# Designing a minibinder against D-ribose pyranase

The target was D-ribose pyranase: MKRRGILHPELSAHLARLGHTDTFVIGDCGLPIPPGVARVDLAVTLGVPGFAEVTDSILAEIEVEAAVIAAEAAGSPAGEVLRARFPGAASVAHEEFKQLTAQARFVVRTGETTPFSNVIVRCGVPF

The starting binder was: SHLSPEERERIRELREYYEEDLKYNIDYKNYVIEVDPGSPESIKIIKALSKEIASVLEKLEALA

Here is the predicted structure of the unmutated complex.
Amino acid sequence: MKRRGILHPELSAHLARLGHTDTFVIGDCGLPIPPGVARVDLAVTLGVPGFAEVTDSILAEIEVEAAVIAAEAAGSPAGEVLRARFPGAASVAHEEFKQLTAQARFVVRTGETTPFSNVIVRCGVPF
Amino acid sequence: SHLSPEERERIRELREYYEEDLKYNIDYKNYVIEVDPGSPESIKIIKALSKEIASVLEKLEALA
């Protein structure tokens, strides 16, 4: 068994395929996934796995150059978690967030139940 | 009109997406109403989600 890092085969494969400027989404358990966007469904039950722990595991493996959150998240409990991990994230209206999600390489749907726990991540380069 | 099997499947997928989107917007609107119904920020969010709900309902009607 691997000592560390992401054990989930499909999630690991999607992360490995990411290039510079590719985007993907990490979201709550109810986030709608547009047709044609690949999905990685991680939810075991409501609340499991949480958004923060999934996000921290992914961030340990990738380079991030930008992030986007919904403006509706900013003043909510989700906003605190998002700001701690993506302090420079841009805020957009919920409708624009949905449009950007349609351009993503894939969506990771967690078990998180806190509303607005969603982030679009744009990949940077480590060099 | 007579739709191909592929066209019918595409319409079904899109309807399912809009149904999920509708539920998401309604659930988030209800959450904001329950936890903070009166602040200026909450009023703006509730209005935005109501507009989104109306937009999604129009898209669902177009698929009927």

Every structure and outcome here was a computed prediction, with nothing measured in a lab.

## The proline-rich loop and the second helix

The first variant combined E13Y, Y17F and I45F, and for predicted binding, the combination was very harmful. The binder's Y17 had lain along the target's proline-rich loop, P32 to P35, while E13 grazed the end of that loop and I45, on the second helix, rested against target E72. Aromatic rings suit prolines, and phenylalanine kept the ring. But the variant could not be placed reliably on the target, so the contacts did not reveal which swap did the damage.

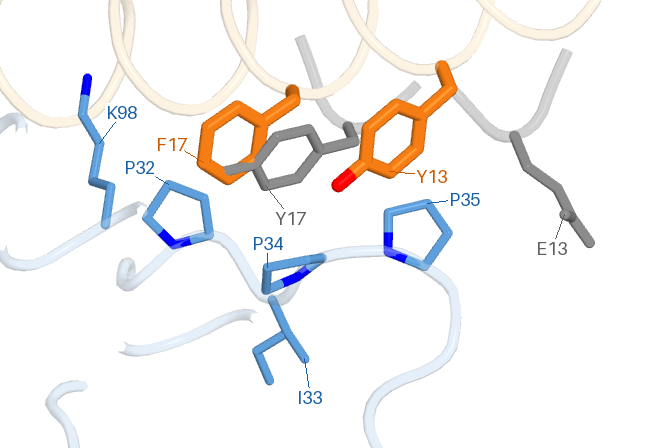
Binder swaps Y17F and E13Y beside target P32 to P35, with old side chains in gray, new ones in orange and target residues in blue. Dashes in these pictures mark polar contacts in a single prediction; the discussion ignores those that don't recur across predictions.

Next, again from the starting design, E52M was predicted to weaken binding. On the binder's second helix, E52 had formed a salt bridge with target K98 while sitting near the like charge of target E95. Methionine removed both attraction and repulsion, and no dependable pose emerged. The attraction was probably worth more than the repulsion cost.

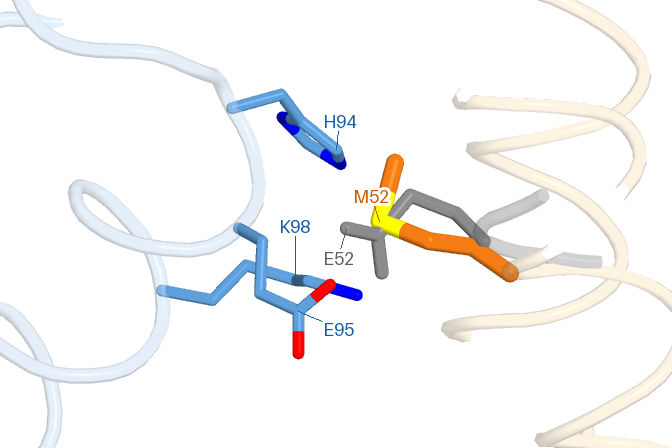
Binder swap E52M near target H94, E95 and K98.

## The aromatic pair on the first helix

Modelled binding by the Y24F variant far surpassed that of the starting design. The binder's Y24 had hydrogen bonded to target D28 and N118. Phenylalanine gave up those bonds, stayed against target G30, L31, P32 and H94, and also reached K98. Meanwhile, binder Y28 picked up a hydrogen bond to target N118 and contact with H94, and binder E20 gained a salt bridge to target R39. Those adjustments may have more than repaid the lost hydroxyl. This variant became the parent sequence, the base for further swaps.

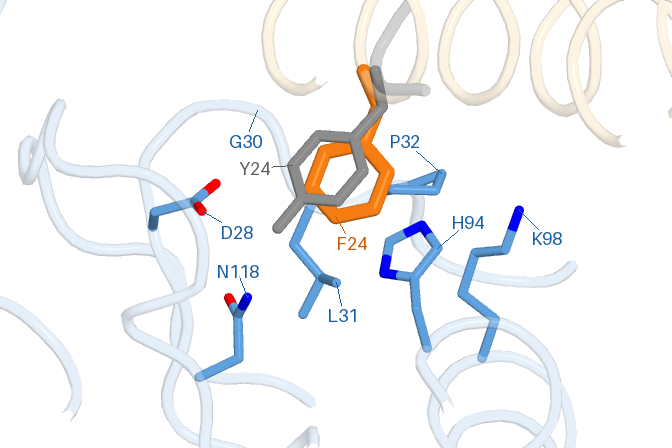
Binder swap Y24F among target D28, G30, L31, P32, H94 and N118.

Together, F24W, Y28I and V35G were very harmful to computed binding. Of the target residues that F24 had touched, tryptophan retained only G30. Binder Y28 had hydrogen bonded to target D28, N118 and the backbone of F116, whereas isoleucine, with no polar group, lay against target C29 and T113. Binder position 35 made no steady contact either way, though glycine can loosen a helix. Reshaping both aromatics plausibly spoiled the fit, but no swap was isolated.

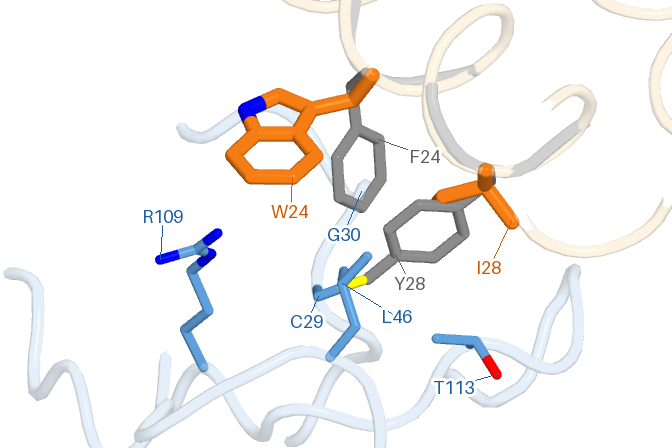
Binder swaps F24W and Y28I near target C29, G30 and T113, with the old binder laid onto the new pose.

## Around the target's K98, H94 and E72

D21Y was predicted to weaken binding sharply. On the binder's first helix, D21 had touched target P32 and formed a salt bridge with K98. Tyrosine put a bulky, neutral ring in place of that small acid, and the variant found no convincing position. Lost charge, crowding or both could have been responsible.

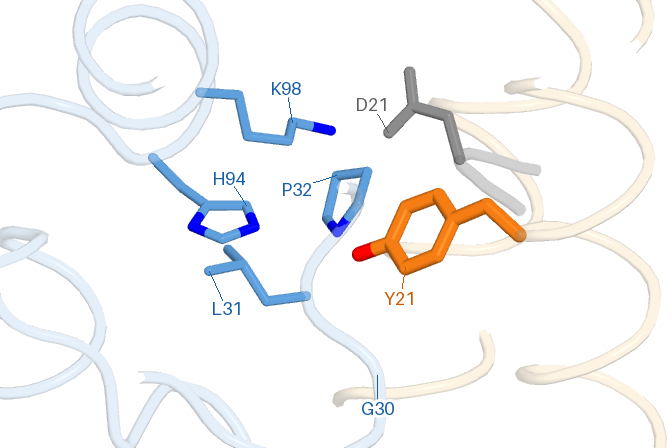
Binder swap D21Y beside target P32, H94 and K98.

Expected binding by the E52Q variant fell far behind that of the parent sequence. Glutamine touched target H94 and E95, but offered K98 a hydrogen bond where there had been a salt bridge, and binder E20 lost its packing against target P32. Because glutamine is nearly the shape of glutamate, this suggested, as methionine had, that the negative charge mattered.

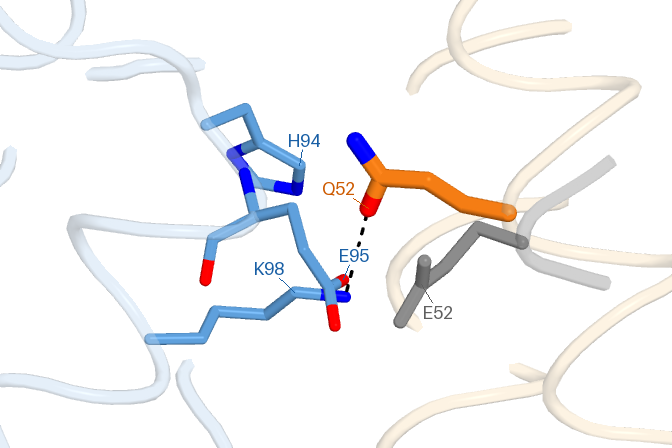
Binder swap E52Q with target H94, E95 and K98.

For predicted binding, I45V was harmful. Both side chains rested against target E72, so the contacts did not explain the loss. Valine is shorter and less comfortable in a helix, and either property might have contributed.

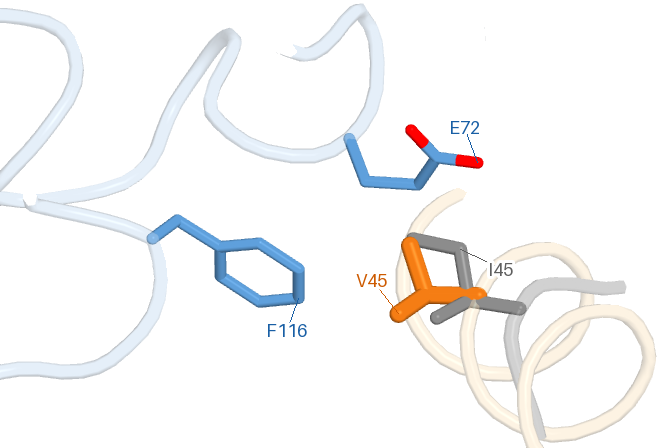
Binder swap I45V near target E72 and F116.

In the calculations, Y28E weakened binding. The binder's tyrosine had lain against target H94, P115 and F116 while hydrogen bonding to D28 and N118. Glutamate hydrogen bonded to H94 and still touched F116, but lost the rest, and binder E20 let go of target P32 and R39. An acid was probably a poor substitute for a broad ring, especially near the target's acidic D28.

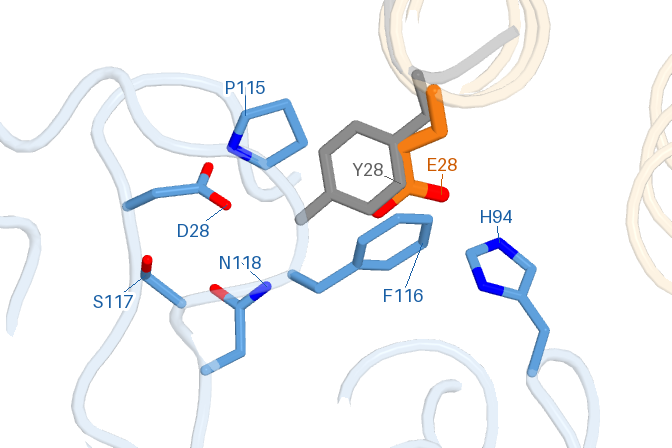
Binder swap Y28E among target D28, H94, P115, F116 and N118.

Computed binding by the N25Q variant trailed the parent sequence by a wide margin. Binder N25 had hydrogen bonded to target H94. Glutamine carried the same amide one carbon farther out, yet gave no reliable pose. Perhaps that longer reach put the polar group where it could not be satisfied.

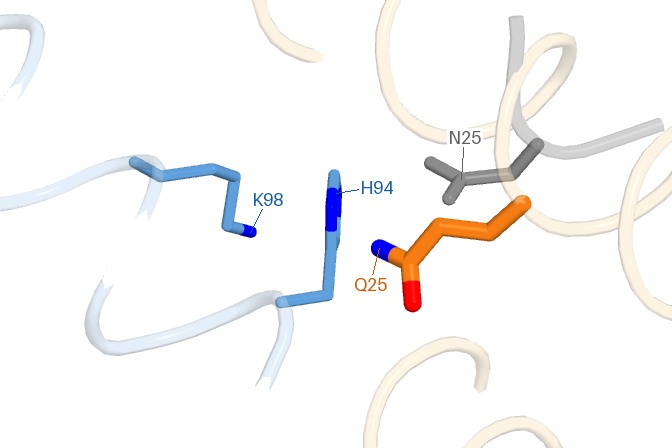
Binder swap N25Q beside target H94 and K98.

## Along the binder's helical face

The combination of L14A, Y28W and L49I was very harmful to modelled binding. Binder L14 and L49 had only brushed target P35 and H94, respectively, whereas Y28 had been deeply engaged. That made tryptophan, larger and without the hydroxyl, the natural suspect, though simultaneous swaps and an uncertain pose left the question open.

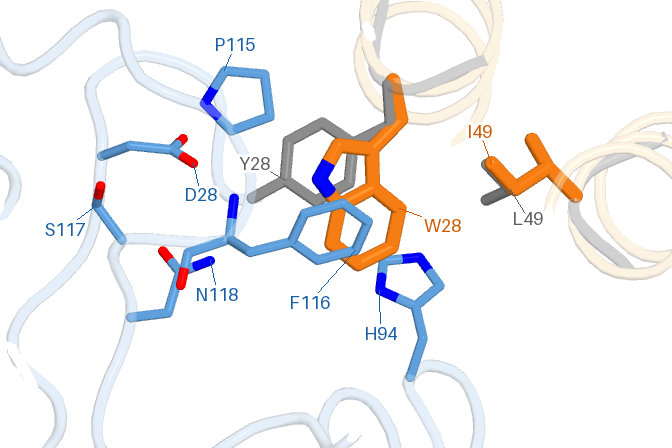
Binder swaps Y28W and L49I near target D28, H94 and F116, with the variant laid onto the parent sequence's pose.

F24L, Y28V and E52I together were predicted to weaken binding greatly. They removed the binder's rings from beside target P32, H94 and F116, along with an acid that had paired with target K98. No trustworthy complex resulted. Greasy side chains alone apparently could not stand in for flat rings, hydrogen bonds and charge.

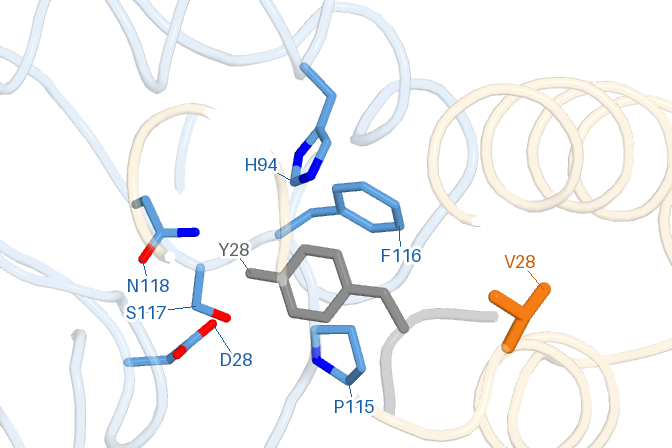
Binder swap Y28V near target H94, P115 and F116, with the variant laid onto the parent sequence's pose.

With Y17W, D21E and E52Q, expected binding lagged far behind the parent sequence. These swaps enlarged the ring facing the target's proline-rich loop, lengthened one partner of target K98 and neutralized the other. The binder's placement became uncertain. Since E52Q had been very costly alone, this said little about the other two swaps.

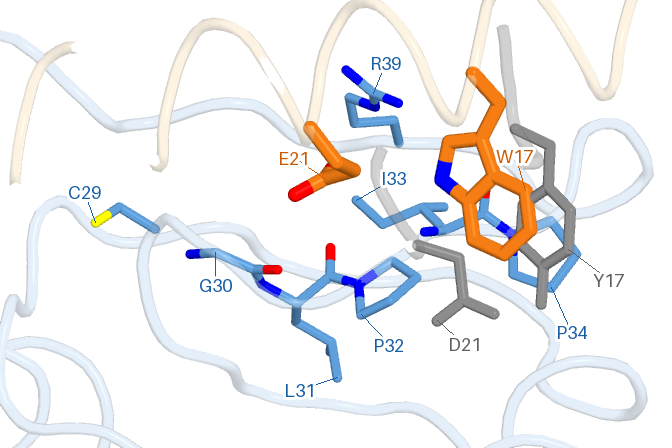
Binder swaps Y17W and D21E beside target C29 to P34 and R39.

For computed binding, E20F was very harmful. Binder E20 had leaned on target P32 and paired with R39. A ring might have suited the proline, but it could not form a salt bridge with arginine, and the variant had no well-defined pose. The site seemed to prefer a flexible, charged side chain.

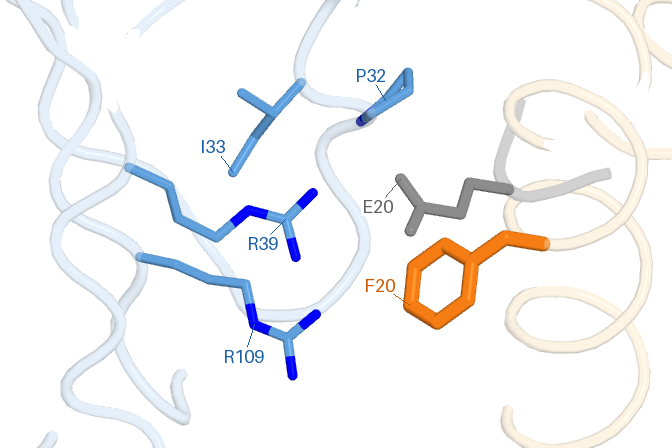
Binder swap E20F near target P32, I33, R39 and R109.

The predictions had F24L, Y28N and A48K weakening binding severely. Once again both central rings were gone, and the binder could not be positioned with confidence. Binder A48 had only skimmed target E95, and any attraction between that acid and the new lysine was evidently too little to rescue the combination.

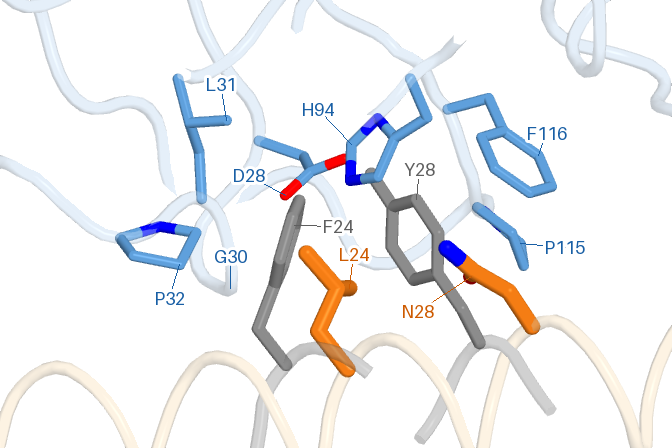
Binder swaps F24L and Y28N among target D28, P32, H94 and F116.

Modelled binding with E20D, D21N and L49M fell far short of the parent sequence. The swaps shortened the acid that had reached target R39, neutralized a partner of target K98, and altered a glancing contact with target H94. Weakened salt bridges were a reasonable explanation, but there was no dependable structure to check it against.

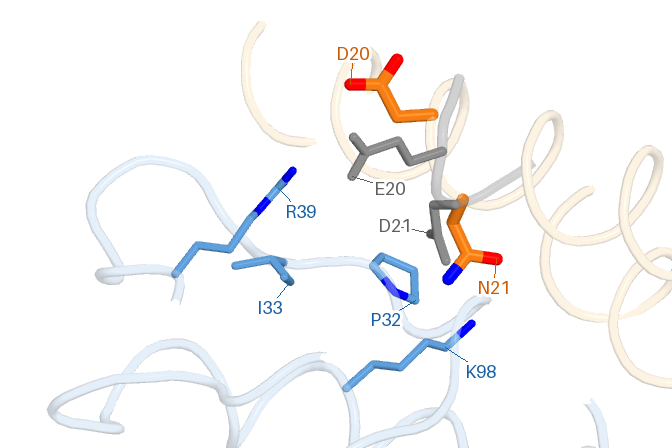
Binder swaps D21N and E20D beside target P32, R39 and K98.

## From the target's H94 to its E72–S76 stretch

Then came F24Y, N25I and E34N, which together were highly beneficial for predicted binding. The pose shifted. The restored Y24 regained hydrogen bonds to target D28 and N118 and added one to the backbone of F116. Binder I25 rested against target H94, where asparagine had made a hydrogen bond, and binder D21 now supplied such a bond. Binder position 34 had no steady contact before or after.

Elsewhere, binder Y28 left target D28 and H94 and bonded to the backbone of E72, binder L14 settled against target P35, and binder E20 lost its bridge to target R39. So why was a hydroxyl welcome now, when removing it had helped earlier? Its value probably depended on its neighbors and the pose, although no single swap could be given the credit. This variant became the parent sequence.

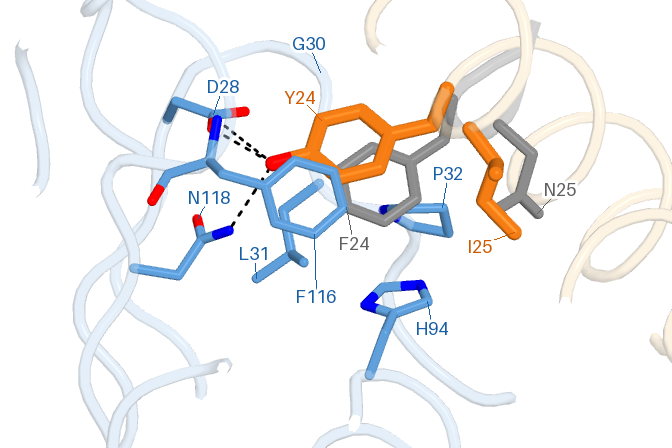
Binder swaps F24Y and N25I among target D28, P32, H94, F116 and N118.

A48M was predicted to leave binding about unchanged. On the second helix, alanine had hardly reached target E72, and methionine made fuller contact with it. Extra contact at this edge apparently bought little, and the swap was not kept.

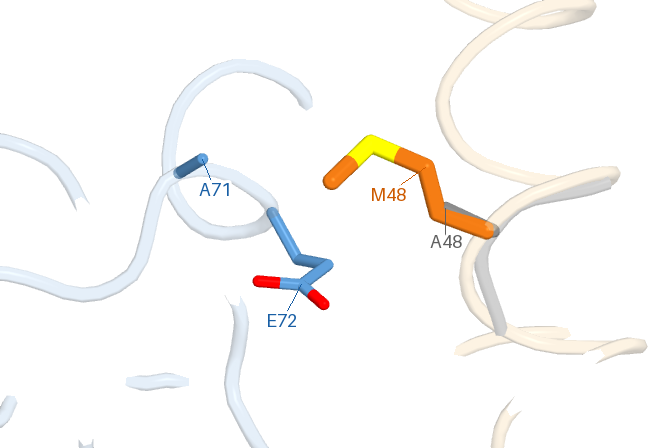
Binder swap A48M beside target A71 and E72.

Computed binding by the Y28P variant badly trailed that of the parent sequence. Binder Y28 had hydrogen bonded to the target backbone at E72, G75 and S76 while lying against P115 and F116. Proline offered neither an aromatic ring nor a hydroxyl, and it tends to break helices. Any of these could explain why no credible pose remained.

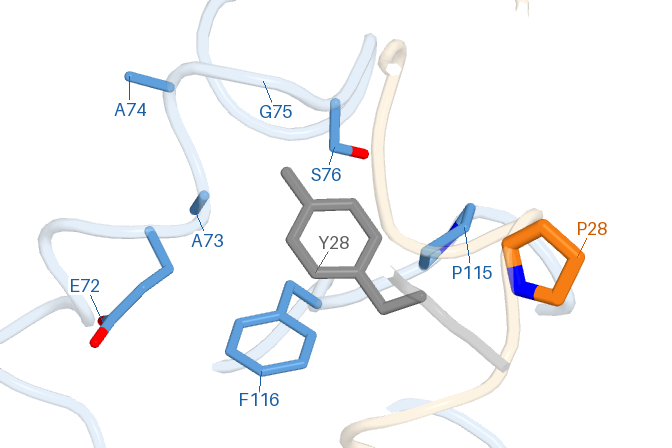
Binder swap Y28P near target E72, G75, S76, P115 and F116, with the variant laid onto the parent sequence's pose.

## The whole interface

The best design overall came from the F24Y, N25I and E34N variant: SHLSPEERERIRELREYYEEDLKYIIDYKNYVINVDPGSPESIKIIKALSKEIASVLEKLEALA

Its predicted binding was far better than at the start, and its interface was modelled with confidence. Because position 24 had returned to tyrosine, only N25I and E34N separated it from the starting design.

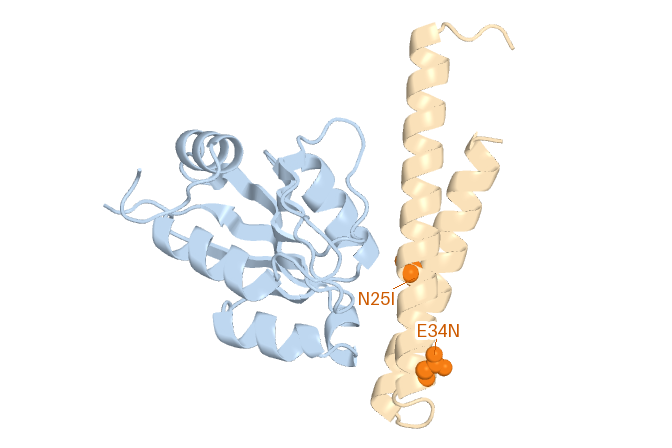
The final complex, with the target in pale blue, the binder in pale orange and side chains that differ from the start as orange spheres.

So what did this target want? The predictions favored a row of aromatics on the binder's first helix: Y17 along the target's proline-rich loop, Y24 against target G30 to P32 and H94, and Y28 and Y31 beside target P115. At binder position 28, every variant that replaced tyrosine fared worse. At position 24, phenylalanine was preferred in the starting background, but tyrosine featured in the best design, alongside N34 and a hydrophobic I25 against target H94.

Around those rings, the predictions favored acids at binder positions 21 and 52 to pair with target K98, glutamate at 20 beside target P32, and isoleucine over valine at 45. They argued against neutralizing those acids, putting glutamine at 25 or proline at 28, and combining swaps that enlarged or removed the central rings.